Interviewer: The target is a DUF6593 domain-containing protein from Tulosesus angulatus, or possibly one domain of it.

Its sequence is: MEFILTTGDPCNANYCLTSGDVTQVIYRTHSPFRFKNPVATIEKIVLPQNHEDVVDMQDEFSLSARIEFNVWRPHKSRVALGYGVPRSTDEIFRPGGWGWYGVDYLCTGPSDGREYKWRVYRKKVTLFLNSTPKILVAKFHRRHRRPPRQASFEILEEGVHMVDFIVMGFVYMELLRKERERRSH

The starting design, a 90-residue minibinder, is: MREQETRMRIGGKEYKTRLEVEGDKAYLEVQADSPEEIRDVAARLRRVSREPEFIQMMNVILGILASRYAIREVIEGNVVRFELVPIEAQ

Co-folded model of the target and the binder:
């Protein structure tokens, strides 16, 4: 599946799915511009509840994840899934090595228990199943003008069972990539 | 306060949509400005509803892994209602 992003910034965009001439916004991301320790939010389209006569105007989006990014110590960043208790990102994303290829972060799939690897290298953010050989699970396609291309986030068949987790991980990895880029030169 | 980034874009126009879950079924409602317009919307959705991309879209929204959906539609006035019953292959 391929999410089309409304901006070139994964941390401040609508994530849309399209089928033919039908388009639906699935996620909304927001991160404040250049504050110390920004808080990023990921909202997801919700289903209306039919249980009771709740007359509140219900936002059709609800919080999917909240990321308290620590600029000085990124591994001390915290993430909350939904409205849950924040957890340290070093409990979810472990160091997986680094070198000329960039930096790797390991995580465990929440529903399958398998090990996955995020690779952050220059402008690239990619997710693999940490197998031999590695299997591509998700890839970010940056926006460019020639030829014209909107930014997109592609999730392959190997990732479709954990889309919410992958989107959360992607936003966090993009925050890490931006911080590394800022510190470099 | 209501923030609506959830309108569905169909054939280049945005429509007010509603998605509901009842038991093991989901409902997609789309509202148009006229009965003539809703018939066009229904035809477009019917065509799209069998595409893998639409199945994936519904799966992400519903948080499930259906291989396809059994679909029934009802049109009343300027509203179409699609009943979506997930089918797990295998």
């Amino acid at each position: 599946m391929e999410f089309i992003l409304t901006t070139g910034d994964p941390c401040n965009a609508n994530y849309c799915l399209t089928s033919g001439d039908v388009t639906q916004v699935i996620y909304r991301t927001h991160s404040p511009f250049r504050f110390k320790n920004p808080v990023a939010t990921i909202e997801k389209i919700v289903l209306p509840q039919n249980h009771e006569d709740v007359v509140d105007m219900q936002d059709e989006f609800s919080l999917s994840a909240r990321i308290e990014f620590n600029v000085w110590r990124p591994h001390k960043s915290r993430v909350a899934l939904g409205y849950g208790v924040p957890r340290s990102t070093d409990e979810i994303f472990r160091p997986g090595g680094w070198g000329w290829y960039g930096v790797d972060y390991l995580c465990t799939g929440p529903s399958d228990g398998r090990e996955y690897k995020w690779r952050v290298y220059r402008k690239k953010v990619t997710l693999f199943l940490n197998s031999t050989p590695k299997i591509l699970v998700a890839k970010f396609h940056r926006r460019h003008r020639r030829p014209p291309r909107q930014a997109s986030f592609e999730i392959l068949e190997e990732g479709v069972h954990m889309v919410d987790f992958i989107v959360m991980g992607f936003v966090y990895m993009e925050l890490l990539r931006k911080e590394r880029e800022r510190r470099s030169h | 306060m209501r923030e609506q980034e959830t309108r569905m874009r169909i054939g280049g126009k945005e429509y007010k949509t509603r998605l509901e879950v009842e038991g093991d079924k989901a409902y997609l409602e789309v509202q148009a400005d006229s009965p003539e317009e809703i018939r066009d919307v229904a035809a477009r959705l019917r065509r799209v509803s069998r595409e893998p991309e639409f199945i994936q879209m519904m799966n992400v929204i519903l948080g499930i892994l259906a291989s396809r959906y059994a679909i029934r539609e009802v049109i009343e006035g300027n509203v179409v209602r699609f009943e979506l019953v997930p089918i797990e292959a295998q």

Where is the site?

Designer: It covers target strand residues M1, L17 to S19, V22 to Q24, I26, K44 and I45, plus loop residues including G20, D21, V46 to Q49 and E60. All structures and binding outcomes here are computed rather than measured.

Interviewer: Each candidate is compared with the reference, the best design so far. Does M to V at binder position 57 strengthen binding?

Designer: No, predicted binding weakens greatly. M57, in the binder's second helix, rests against target L17, T18 and Q24. Valine leaves no reliable model of the complex, probably because its short, branched side chain cannot span that surface.

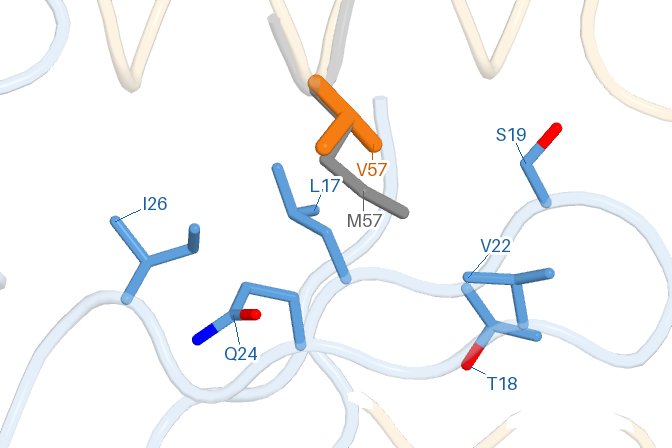
M to V at position 57 near target L17, T18 and Q24, with the old side chain gray, the new one orange and target residues blue. In every panel, a dashed line is a polar contact in that particular model; the text counts only contacts that most of the models share.

Interviewer: Choose a label for I to Q at position 10: beneficial, detrimental or neutral.

Designer: Strongly detrimental, by prediction. I10, in the binder's first strand, meets target V22. With glutamine the binder finds no convincing placement, which suggests that a polar amide suits this nonpolar contact poorly.

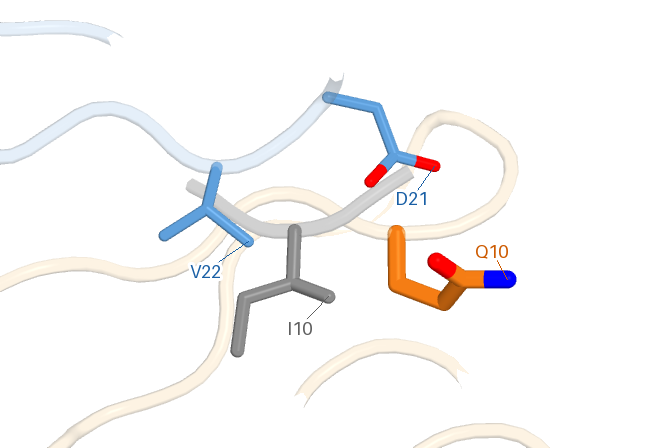
I to Q at position 10, overlaid on the reference pose beside target D21 and V22.

Interviewer: True or false: M to S at position 8 weakens binding.

Designer: True, the predicted loss is large. M8, on the same strand, lies against target V22 and Q24. Serine gives no dependable pose, presumably being too small and polar to cover them.

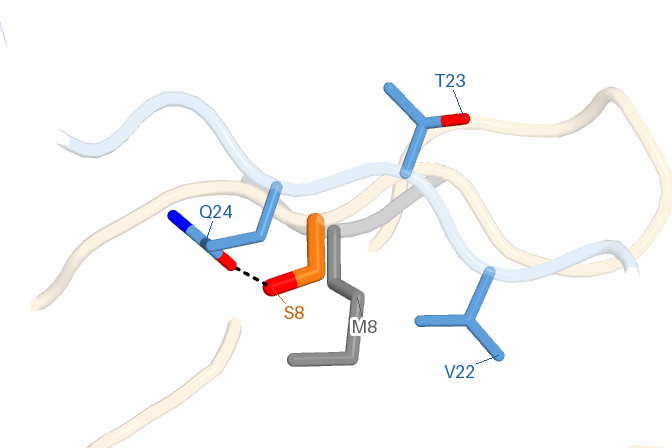
M to S at position 8, with target V22, T23 and Q24.

Interviewer: What is the expected effect of Q to H at position 4?

Designer: Essentially none. Q4, also in the first strand, only grazes target E60, whereas histidine settles against V46, P48 and E60. The extra contact brings no clear gain, so the starting design remains the reference.

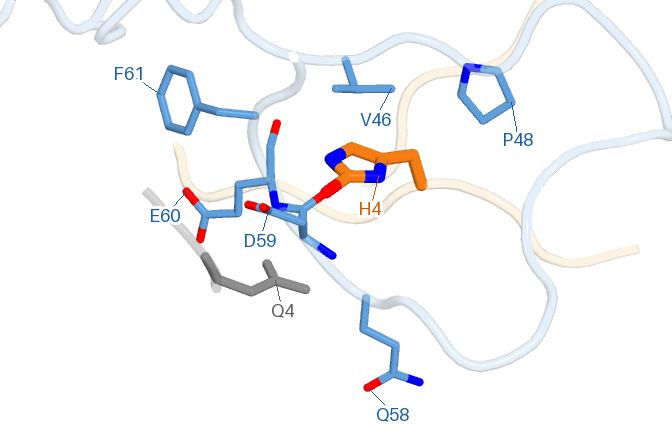
Q to H at position 4 near target V46, P48 and E60, with the old binder overlaid on the new pose.

Interviewer: How does L to K at position 45 affect recognition of the target?

Designer: Predicted recognition suffers badly. L45, in the binder's first helix, touches target V22. Lysine leaves the pose uncertain, plausibly because it brings a charge into a hydrophobic contact.

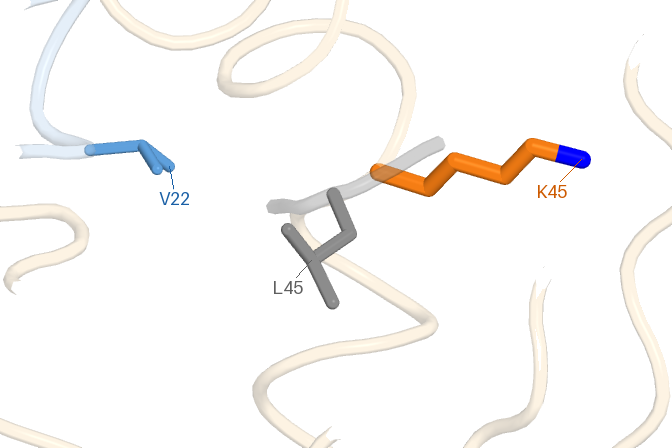
L to K at position 45, overlaid on the reference pose beside target V22.

Interviewer: Does R to Y at position 2 give stronger binding than the reference?

Designer: No, modelled binding weakens. At the start of the first strand, R2 brushes the target's M57 and Q58, while tyrosine brushes Q49. Elsewhere, binder Q4 and R44 gain packing, but binder R47 loses its salt bridge to target D21, and binder L19 and I61 lose contact with target L47 and I45, respectively. Those distant losses may outweigh the gains.

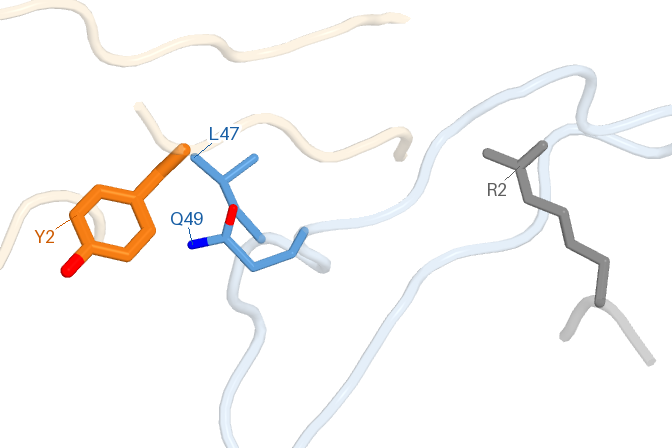
R to Y at position 2 near target L47 and Q49, with the old binder overlaid on the new pose.

Interviewer: Which label fits T to A at position 6?

Designer: Neutral, in the prediction. T6, in the first strand, contacts target I45 and E60. Alanine keeps only I45, while binder Q4 picks up target V46, perhaps compensating. Threonine stays.

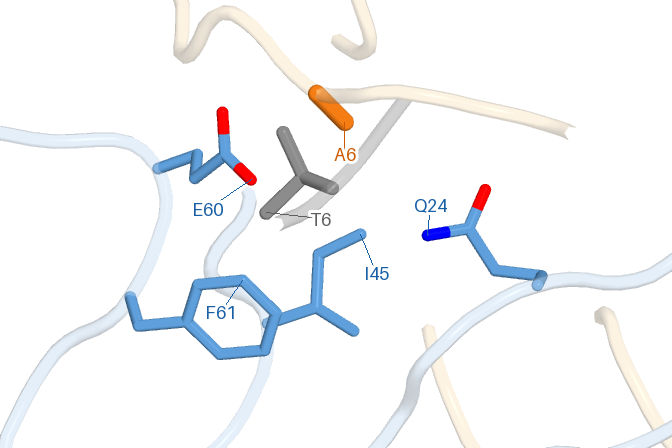
T to A at position 6, with target Q24, I45, E60 and F61.

Interviewer: True or false: L to N at position 45 makes a weaker binder.

Designer: True, much weaker as modelled. Leucine's contact with target V22 gives way to an unresolved pose. Asparagine is uncharged, so the problem it shares with lysine is probably polarity where a hydrophobic side chain belongs.

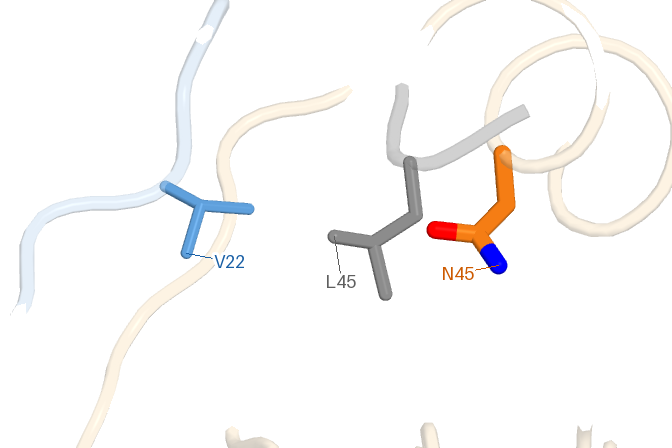
L to N at position 45, beside target V22.

Interviewer: What should we expect from V to A at position 48?

Designer: It is expected to enhance binding greatly. V48, in the first helix, sits against target S19 and V22. Alanine keeps both contacts and adds a backbone hydrogen bond to S19, which binder M57 now reaches too. The smaller side chain seems to let the helix nestle closer. This candidate becomes the reference.

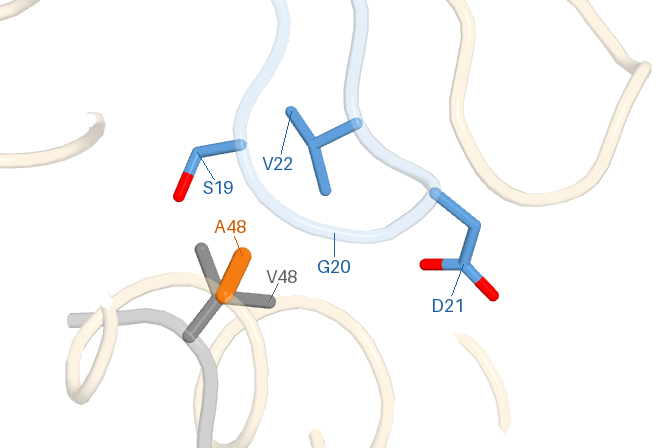
V to A at position 48, with target S19, G20, D21 and V22.

Interviewer: How does I to F at position 10 affect recognition?

Designer: Predicted recognition falls sharply. Phenylalanine touches target V22 as isoleucine does, but binder L45 loses its own contact there. The ring may crowd its neighbor out. Taken with glutamine, this suggests that the position needs the right shape as well as hydrophobicity.

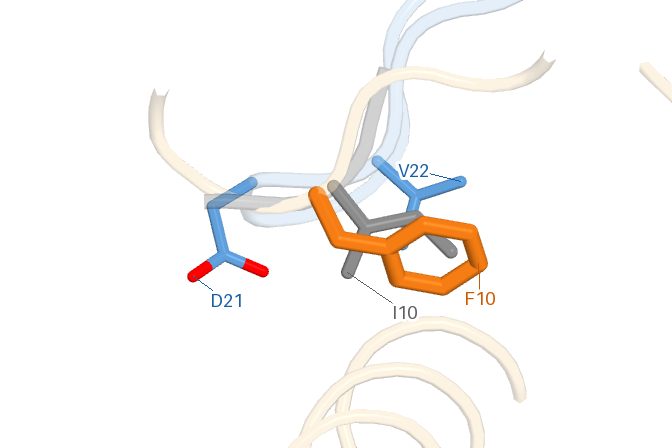
I to F at position 10, beside target D21 and V22.

Interviewer: Does A to I at position 48 strengthen binding?

Designer: No, computed binding is far weaker. Isoleucine keeps target S19 and V22 and adds G20, but the backbone hydrogen bond to S19 disappears, and binder L45 leaves V22. As with valine, bulk here appears to hold the helix away.

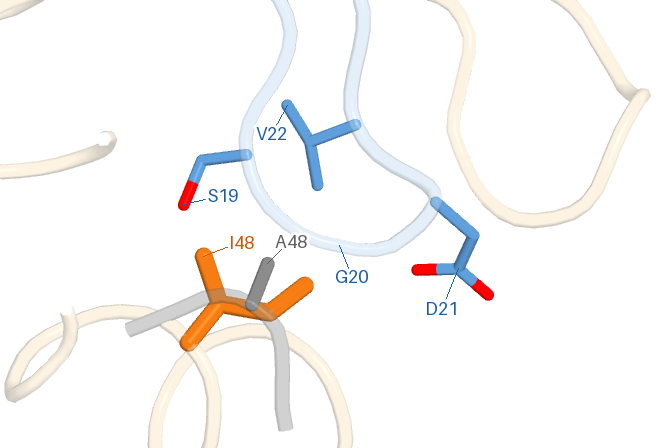
A to I at position 48, with target S19, G20, D21 and V22.

Interviewer: Beneficial, detrimental or neutral: R to F at position 2?

Designer: Detrimental, the prediction says. R2 has no lasting target contact in this reference, and phenylalanine only skims target H51. Binder T6 also loses a hydrogen bond that the reference makes to target E60. Both aromatic replacements coincide with losses elsewhere, though the local contacts do not explain why.

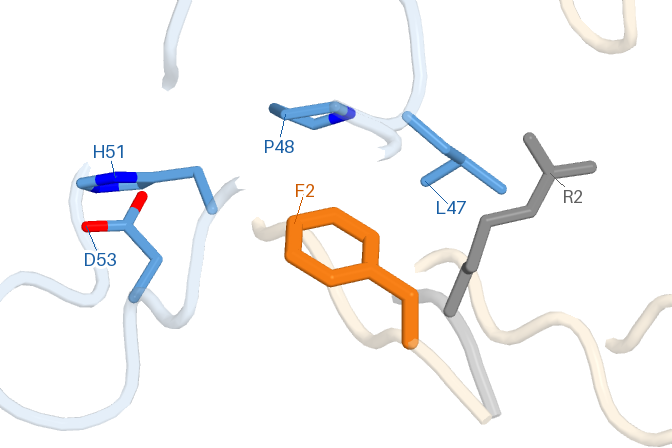
R to F at position 2, with target L47, P48, H51 and D53.

Interviewer: True or false: Q to D at position 4 weakens binding.

Designer: True, as modelled. Q4 lightly touches target V46, L47 and Q58 to E60, while aspartate holds no consistent contact. Target D59 and E60 may repel its negative charge. The hydrogen bond from binder T6 to E60 also goes, and binder R2 comes near the similarly charged target R28.

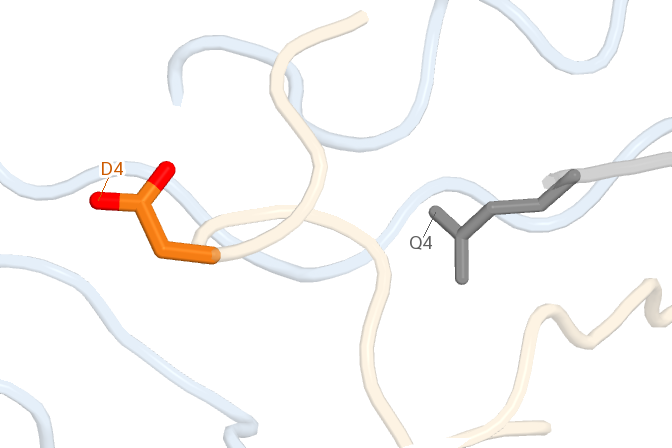
Q to D at position 4, with the old binder overlaid on the new pose and no target residue close enough to draw.

Interviewer: What is the expected effect of R to K at position 44?

Designer: Little or none. R44, in the first helix, lies against target D21 and forms a salt bridge with it. Lysine keeps the contact and the positive charge without the bridge, so that bridge seems dispensable. Arginine stays.

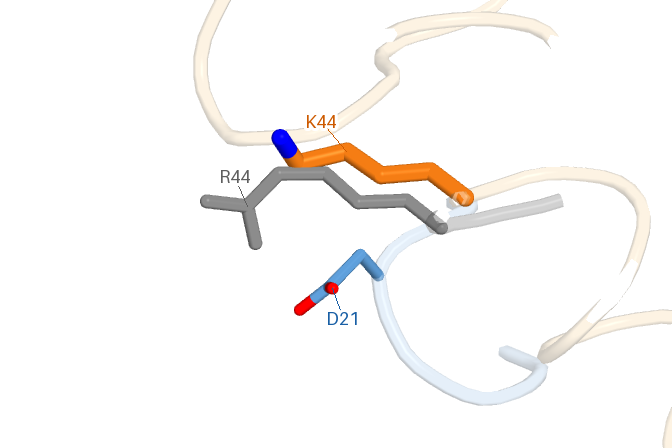
R to K at position 44, beside target D21.

Interviewer: What does E to D at position 51 do to recognition?

Designer: Predicted recognition suffers greatly. In this binder loop, either acid makes only glancing contact with target S19 and G20. Binder M57 loses S19, but the contacts do not really account for so large a drop.

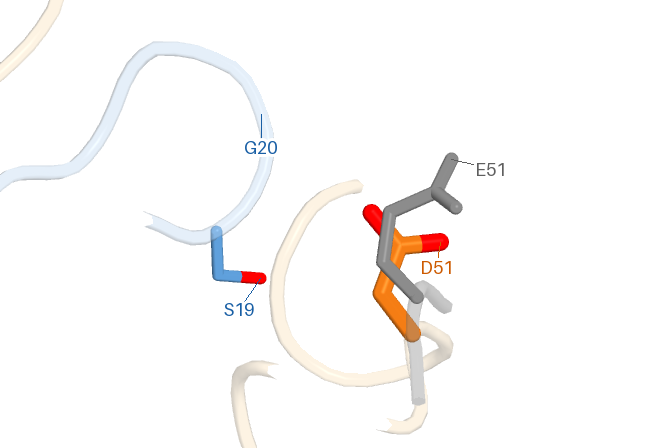
E to D at position 51, with target S19 and G20.

Interviewer: Does Q to L at position 4 give stronger binding than the reference?

Designer: Yes, stronger binding is predicted. Glutamine's faint contacts give way to leucine packing against target I45 and L47. An aliphatic side chain probably suits that hydrophobic pair better than glutamine, histidine or aspartate does. Elsewhere, binder R2, M57 and V60 gain target Q49, V22 and I26, respectively. Binder R7 loses a backbone hydrogen bond to target Q24, M8 loses V22, and M57 loses S19. This candidate becomes the reference.

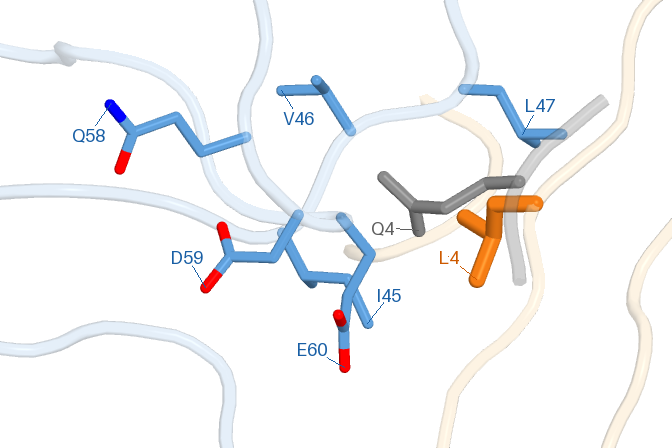
Q to L at position 4, with target I45, V46, L47, Q58, D59 and E60.

Interviewer: Which design is best overall?

Designer: The one carrying V to A at position 48 and Q to L at position 4. Its modelled interface is confident, and its predicted binding is far better than the starting design's.

Its sequence is: MRELETRMRIGGKEYKTRLEVEGDKAYLEVQADSPEEIRDVAARLRRASREPEFIQMMNVILGILASRYAIREVIEGNVVRFELVPIEAQ

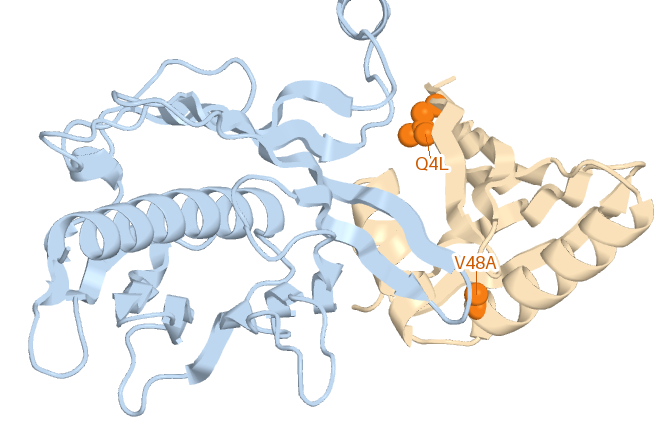
The final complex, with the target pale blue, the binder pale orange and the side chains that differ from the start as orange spheres.

Interviewer: What does this target want from a binder?

Designer: The predictions favor well-fitted hydrophobic side chains around target V22 and Q24: isoleucine at binder position 10, leucine at 45, and long, flexible methionines at 8 and 57. They favor a small alanine at 48, whose backbone bonds to target S19, and leucine at 4 against target I45 and L47. Backbone hydrogen bonds from binder R9 and G11 to target T23 and D21, and packing by binder V60 and I61 against target I26, also support the modelled interface, though no candidate replaces those residues.

Position 6 tolerates alanine and position 44 lysine, at least in the designs where they appear. The predictions argue against polar residues at 8, 10 or 45, valine at 57, extra bulk at 10 or 48, aromatic rings at 2, and aspartate at 4 or in place of the glutamate at 51.